The target is an integrase DNA-binding domain-containing protein from Acinetobacter, possibly a single domain of it: MLSDAQVRKIKPLDKKKRYADEKGLYLEVTPSGGRFWRLKYRFNGRESTLTIGSYPEISLAQARRARDEARIQLYSNIDPNAVKNQRLQQIEPYRVCRRLFYLS

The starting binder is a nanobody: QVQLQESGGGLVQPGGSLRLSCAASGFGFSLYQMGWFRQAPGKEREFVAASHSVLEKTNYADSVKGRFTISTDNAKNTVYLQMNSLNSGDTAVYYCAASRSIAPFGRRAEDFDYWGQGTQVTVSS

Here is the predicted structure of the unmutated complex.
């Protein structure tokens, strides 16, 4: 189980390293200094990973809430990654028009 | 399939109240940012409100702050927009939106990936 103090002290190493909290949540630290909250879980017999966000933008407490909410969805047979399995329609008419407005 | 369906729009007198609903299907929205935007004829779509249950964050456009409240019912996978003290400037099509990534919490339309078809709100003069 991680503490806030432990997370603040973690420094990048020569190789990617994962620091486990509990219940599948871990902090992944890359050699370049990226720090990512991820949740390892199983759904329908397959292992999957949910990317929650980057530390410190996402705190340990926020990462734990996301883990707990994802685990509630899993208990209800809902894949927490379902939004990423959807194919986005790039040419939805109102979405295209709105993007042009912002680009101008 | 991810879908967002707005309901609850209609005609209302100035000073009145209205509650919009957005039913989400195909995903559990509580991990993701949910928001409301609106667009009046001839105007750009503008941010109204956003909520992120897991990050415990809410945000409101200045023009609606104190009058509108975004809320959620996670059991029903539904987001609400309570609109009070309505005036003619609130007349617009209101859109529900969702992000596909957990981390971003923003107020720009590009921070959202899924959109409903909208519900008309008309404040009569």
């Amino acid at each position: 189980m991680l503490s806030d103090a432990q997370v603040r002290k973690i420094k990048p190493l020569d190789k990617k390293k994962r620091y486990a909290d509990e219940k599948g949540l871990y902090l992944e630290v890359t050699p370049s200094g990226g720090r990512f909250w991820r949740l390892k879980y199983r759904f329908n017999g397959r292992e999957s990973t949910l990317t929650i966000g980057s530390y410190p933008e996402i705190s340990l407490a926020q990462a734990r809430r996301a883990r707990d909410e994802a685990r509630i969805q899993l208990y209800s047979n809902i894949d927490p990654n379902a939004v990423k399995n959807q194919r986005l329609q790039q040419i939805e008419p109102y979405r295209v028009c709105r993007r042009l407005f912002y680009l101008s | 399939q991810v879908q967002l369906q707005e309901s609850g729009g209609g005609l209302v007198q100035p000073g009145g109240s209205l509650r919009l609903s957005c039913a989400a299907s195909g995903f559990g929205f509580s991990l993701y940012q949910m928001g409301w935007f609106r667009q009046a004829p001839g105007k750009e779509r503008e941010f109204v409100a956003a909520s992120h249950s897991v990050l415990e964050k809410t945000n409101y456009a200045d023009s609606v702050k104190g009058r509108f409240t975004i809320s959620t019912d996670n059991a029903k996978n539904t987001v609400y927009l309570q609109m009070n003290s309505l005036n003619s400037g609130d007349t617009a099509v209101y859109y529900c939106a969702a992000s596909r990534s957990i981390a971003p919490f923003g107020r720009r339309a590009e921070d959202f990936d899924y959109w409903g078809q909208g519900t008309q709100v008309t404040v009569s003069s």

Residues are numbered sequentially along each chain, not by an antibody scheme. Every structure here, and every gain, loss or tie, is a computational estimate rather than a measurement.

The site runs from a nonpolar patch on the target (L50, I52, I58), along a helical face (Q62, R65, A66, E69, A70, Q73), to the stretch from P80 to L88. In the starting model, the binder's CDR1 lies against the helix and reaches target P80 and V83, while CDR2 covers target I58 and the helix around R65. CDR3 touches both ends, with I102 on the nonpolar patch and R100 and Y114 around target V83.

The first trial is R100W, in CDR3, and computed binding goes down sharply. The arginine lies against target V83, K84 and L88 and hydrogen-bonds to the backbone of K84. Tryptophan still touches V83 and K84 but loses L88 and the hydrogen bond, and the binder shifts. A rigid ring seems a poor substitute for a flexible chain with hydrogen-bond donors at its tip.

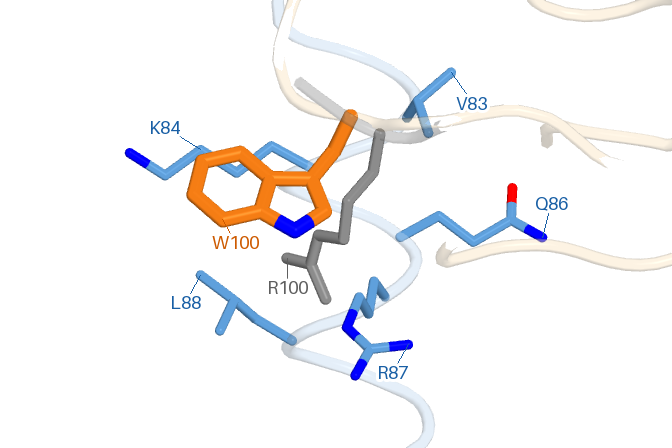
R100W near target V83, K84 and L88, with the old side chain in gray, the new one in orange and target residues in blue. Here and below, any dashes link polar atoms that lie close in one sampled model; only those that persist from model to model count as bonds in the text.

Next comes Y32G+A109S, in CDR1 and CDR3. The modelled interface deteriorates badly. Y32 normally rests on target V83 and hydrogen-bonds to the backbone of P80, whereas A109 has no steady contact. The variant cannot be placed on the target with confidence. Removing the tyrosine side chain is the likelier cause, though the pair does not separate the two effects.

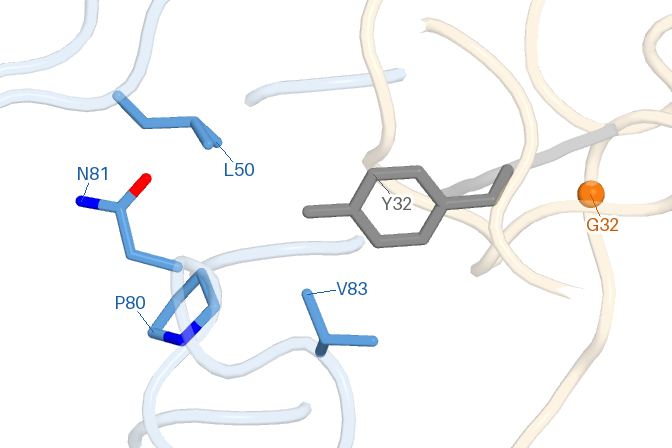
Y32G near target L50, P80, N81 and V83.

With I102L+A109P, both in CDR3, computed binding again falls a long way. Leucine covers target L50 and I52 as isoleucine does, and position 109 stays clear of the target. However, the binder moves, losing the hydrogen bonds from its S30 to target Q73 and from its R100 to the K84 backbone. Either leucine's different branching or proline's constraint on the loop could be responsible.

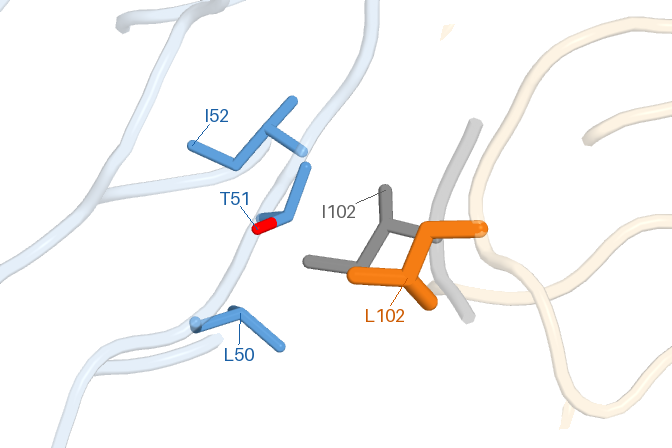
I102L near target L50, T51 and I52.

The following trial is S30R, in CDR1, and the modelled interface improves. Serine hydrogen-bonds to target E69 and Q73. Arginine gives up those bonds but lies against E69 and forms a salt bridge with it. Pairing this acidic residue with a positive charge appears to be worth more than the small hydroxyl's bonds. The S30R variant becomes the best design so far and the parent for what follows.

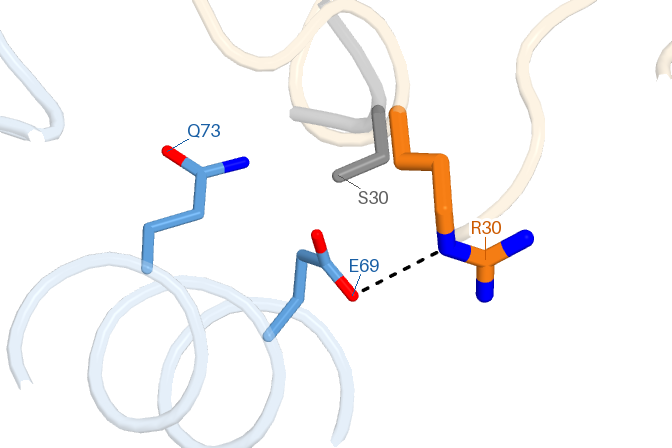
S30R near target E69 and Q73.

On that background, R100T sends computed binding steeply down. The binder adopts a different pose, in which threonine only grazes target Q73 and the arginine's contacts with V83, K84 and L88 are gone. Since both a bulky ring and a short polar side chain fare poorly here, the position probably depends on arginine's combination of reach and hydrogen bonding.

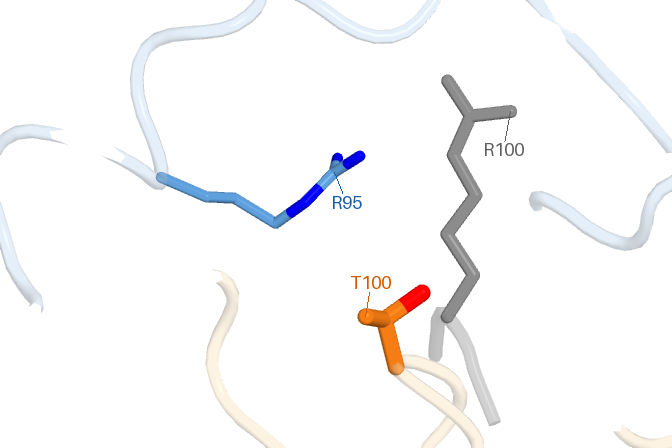
R100T near target R95, with the old binder laid onto the new pose.

I102Y+A103V changes two neighbours in CDR3, and the modelled interface deteriorates severely. Tyrosine makes only glancing contact with target T51 and I52, in place of isoleucine's seat on L50 and I52. Valine loses the contact that alanine has with target I58. As the binder shifts, its R100 also loses target V83 and the bond to K84. Both replacements are larger, so crowding is plausible, but their shares cannot be separated.

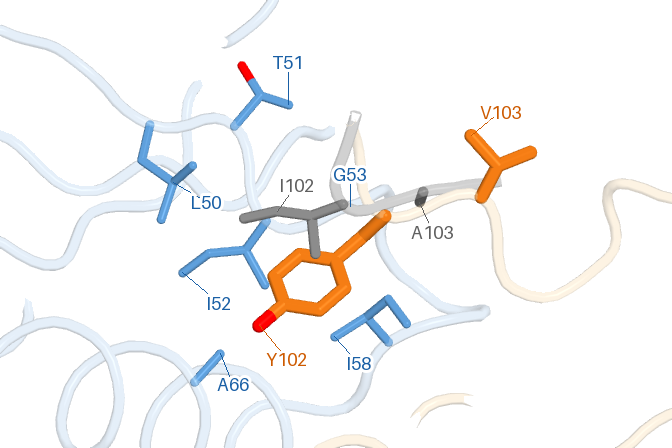
I102Y+A103V near target L50, T51, I52 and I58.

For Y32W+L55I, in CDR1 and CDR2, the drop in computed binding is large. Before the change, Y32 holds target P80 and V83, and L55 sits on target I58 and Q62. Afterwards, no reliable pose emerges. Tryptophan keeps an aromatic ring but lacks the hydroxyl, and isoleucine branches closer to the backbone than leucine. Either might spoil the fit.

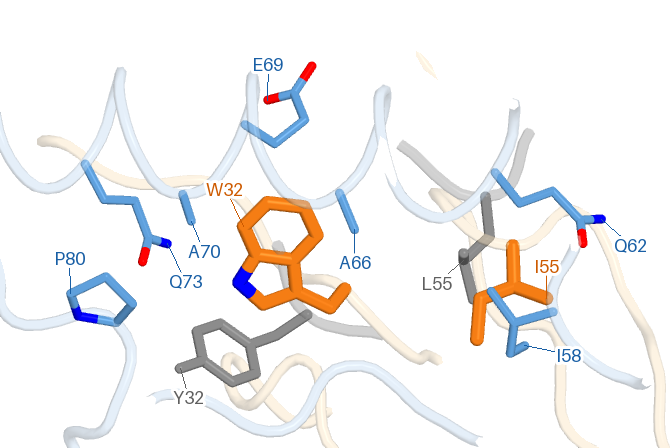
Y32W+L55I near target I58, Q62, E69, Q73 and P80.

Computed binding goes down with F27M+K57Q, in CDR1 and CDR2. F27 rests on target V83, whereas methionine only brushes A82. The binder's K57 has just a faint contact with target Q62, and glutamine has no steady one. The pose shifts, and framework residue V2 comes off target V83 and Q86. The phenyl ring may help organize this corner, although K57Q could also contribute.

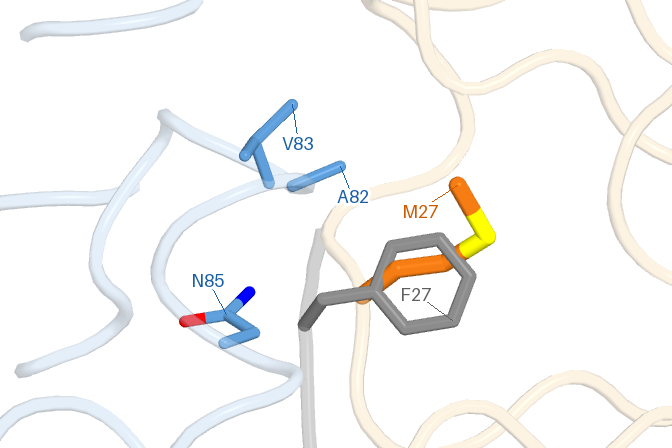
F27M near target A82, V83 and N85.

I102K is tried alone, and the modelled interface deteriorates drastically. Where isoleucine sits on target L50 and I52, the lysine variant yields no trustworthy pose. A charged group is costly to bury against hydrocarbon side chains, which probably explains the result.

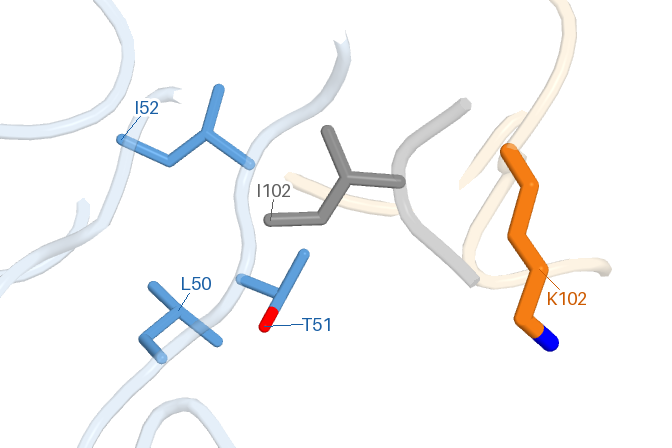
I102K near target L50, T51 and I52, with the variant laid onto the earlier design's pose.

With L55F+E110G, in CDR2 and CDR3, computed binding goes up. Phenylalanine keeps leucine's contacts with target I58 and Q62 and extends to A66, which the binder's V54 relinquishes. Position 110 has no steady contact before or after. The pose adjusts, and the binder's A103 gains a backbone-to-backbone hydrogen bond with target I52. The broader ring may cover this surface better, and glycine may let CDR3 settle, but neither is tested alone. Both join S30R in the best design so far.

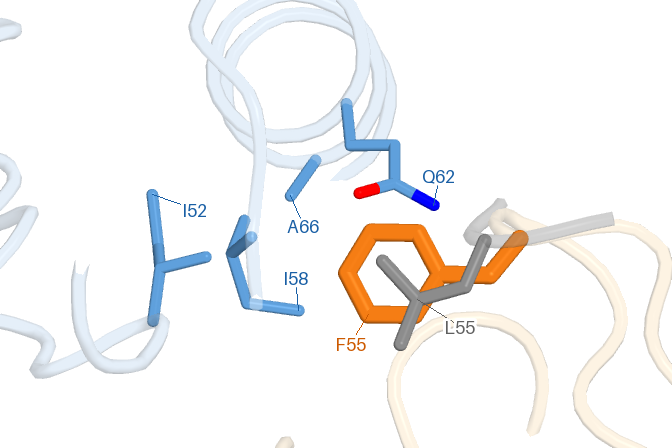
L55F near target I52, I58, Q62 and A66.

Y114S, at the end of CDR3, lowers computed binding. In the current design, the tyrosine lies across target V83, Q86 and L88 and hydrogen-bonds to the backbone of V83 and Q86. Serine makes no steady contact, and the binder takes up a different pose. It still has a hydroxyl, but presumably lacks the length to deliver it and the ring to cover the surface.

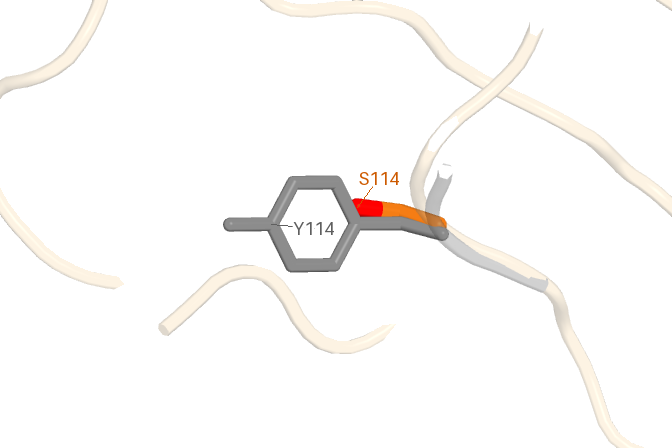
Y114S with the old binder laid onto the new pose and no target residue close enough to be drawn.

I102Y returns, now as a single mutation, and the modelled interface deteriorates. Tyrosine leaves target L50 and I52 for T51. The shifted binder picks up contacts elsewhere, including its F55 with target I52, but A103 loses both its backbone bond to I52 and its contact with I58. The ring appears too large for the place isoleucine fills, and the new contacts do not compensate.

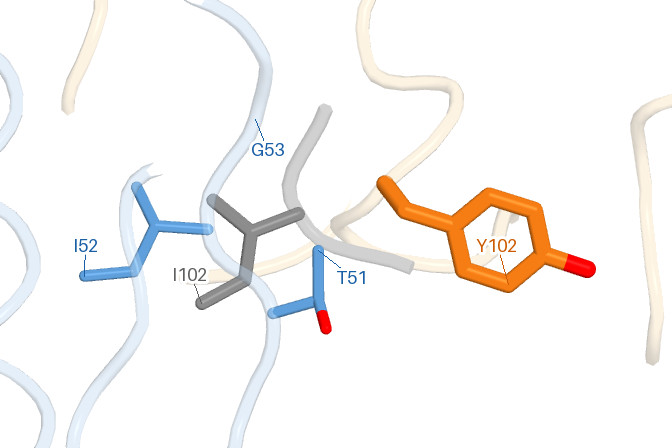
I102Y near target T51, I52 and G53, with the old binder laid onto the new pose.

The CDR1 pair F27S+R30Y also takes computed binding down. It removes the ring on target V83 and the salt bridge to target E69 together. The binder lands in another pose, with Y30 against target I91, R99 and Y102, and S27 skimming target L88, L103 and S104. Either loss might release CDR1 from its original site.

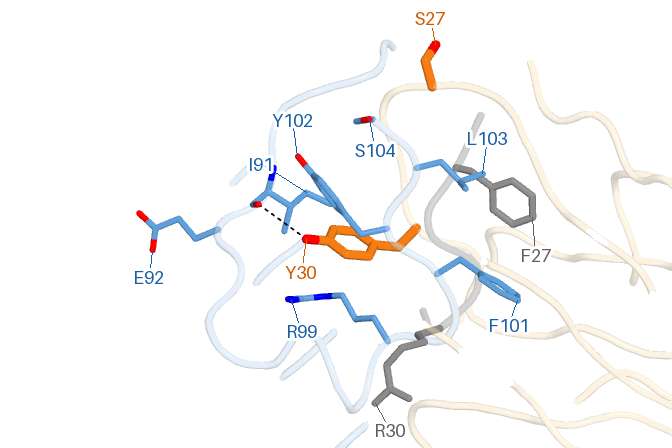
F27S+R30Y near target I91, R99, Y102, L103 and S104, with the old binder laid onto the new pose.

With G28K+Y114L, in CDR1 and CDR3, the modelled interface deteriorates. G28 hydrogen-bonds through its backbone to target Q73, whereas lysine lies against Q73 and I78. Leucine at 114 keeps none of tyrosine's steady contacts, and the binder's R100 slips off target V83 as the pose shifts. Taken with Y114S, this suggests that neither a hydroxyl nor a nonpolar side chain suffices alone at 114, though G28K may share the blame.

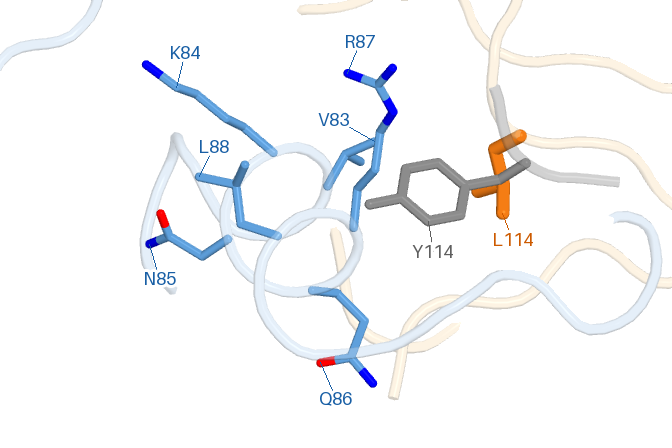
Y114L near target V83, K84, Q86 and L88.

Y32H by itself causes a large fall in computed binding. Histidine abandons target P80 and V83 and instead touches and hydrogen-bonds to E69, with the binder in a different pose. This isolates position 32 as sensitive. Glycine, tryptophan and histidine all lack a hydroxyl at the end of a ring, so tyrosine's particular reach to the P80 backbone may be what matters.

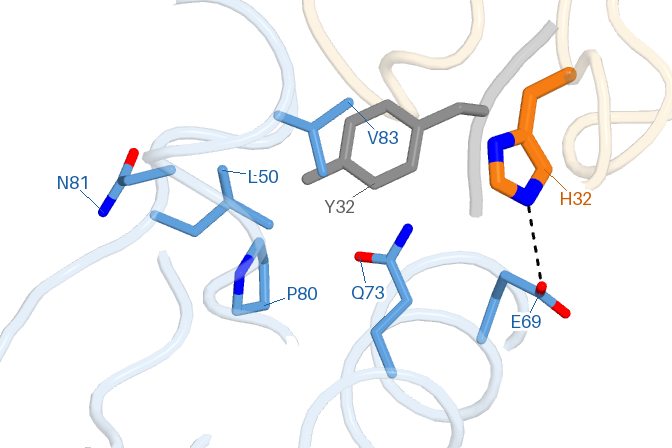
Y32H near target E69, Q73, P80 and V83.

G28S+I102L, in CDR1 and CDR3, makes the modelled interface deteriorate heavily. Serine touches and hydrogen-bonds to target Q73, and leucine still covers target L50 and I52. Elsewhere, the binder's A103 loses its backbone bond to I52, and V54 loses target E69. These modest changes do not fully explain so large a drop. Both designs containing I102L fare badly, which casts suspicion on it, but each carries a second mutation.

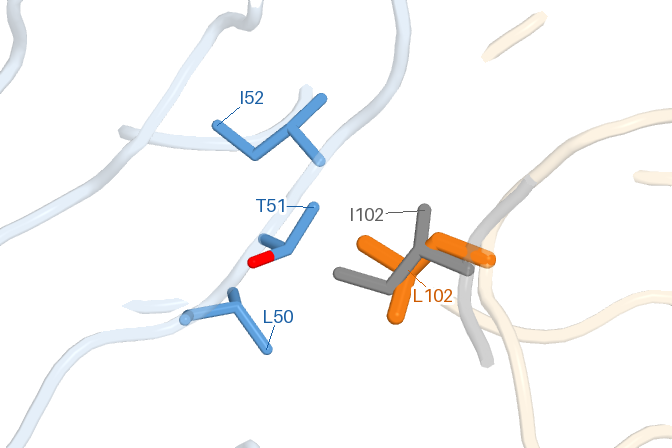
I102L near target L50, T51 and I52.

A109K, in CDR3, leaves computed binding essentially unchanged. Neither alanine nor lysine makes steady contact with the target, so the added charge apparently finds no partner. The position tolerates a long side chain, although that does not show that the earlier serine and proline are harmless. The mutation is not kept.

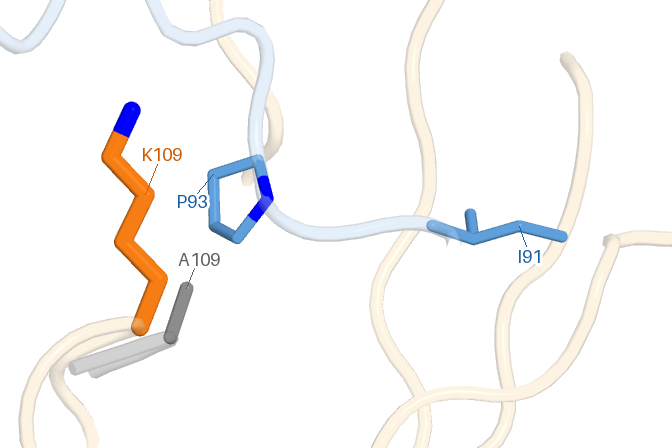
A109K near target I91 and P93.

The best design overall is S30R+L55F+E110G, with a confidently modelled interface and better predicted binding than the starting nanobody: QVQLQESGGGLVQPGGSLRLSCAASGFGFRLYQMGWFRQAPGKEREFVAASHSVFEKTNYADSVKGRFTISTDNAKNTVYLQMNSLNSGDTAVYYCAASRSIAPFGRRAGDFDYWGQGTQVTVSS

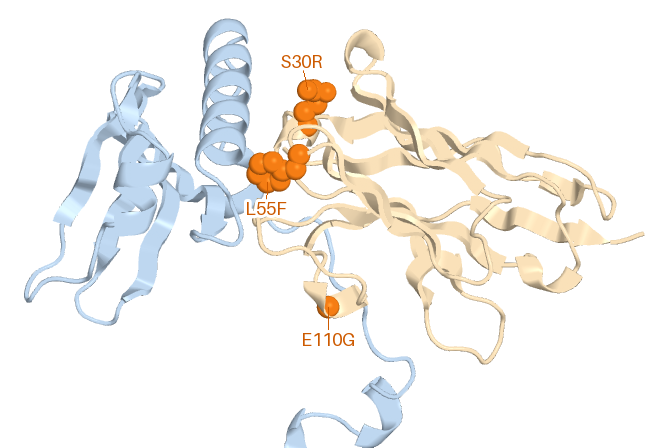
The final complex, with the target in pale blue, the binder in pale orange and side chains that differ from the start as orange spheres.

Against this target, the predictions favor a binder that holds both ends of the site and complements the helix between them. At the L50 and I52 patch, they favor compact, nonpolar isoleucine at binder position 102, with A103 beside it bonding to the target backbone. Along the helix, they favor arginine at 30 to pair with target E69, the best isolated gain. Phenylalanine at 55, covering target I58, Q62 and A66, is favored in combination with glycine at 110. Binder L31 and V54 also line the helix, but are never varied.

Around target V83, the predictions favor long side chains that both cover the surface and hydrogen-bond to the backbone: Y32 to P80, R100 to K84, and Y114 to V83 and Q86. Keeping binder F27 and G28 also looks prudent, though the evidence comes only from paired mutations. The changes to avoid are a charge or a large ring at 102, and replacements at 32, 100 or 114 that give up those backbone bonds, even when the new residue looks chemically similar.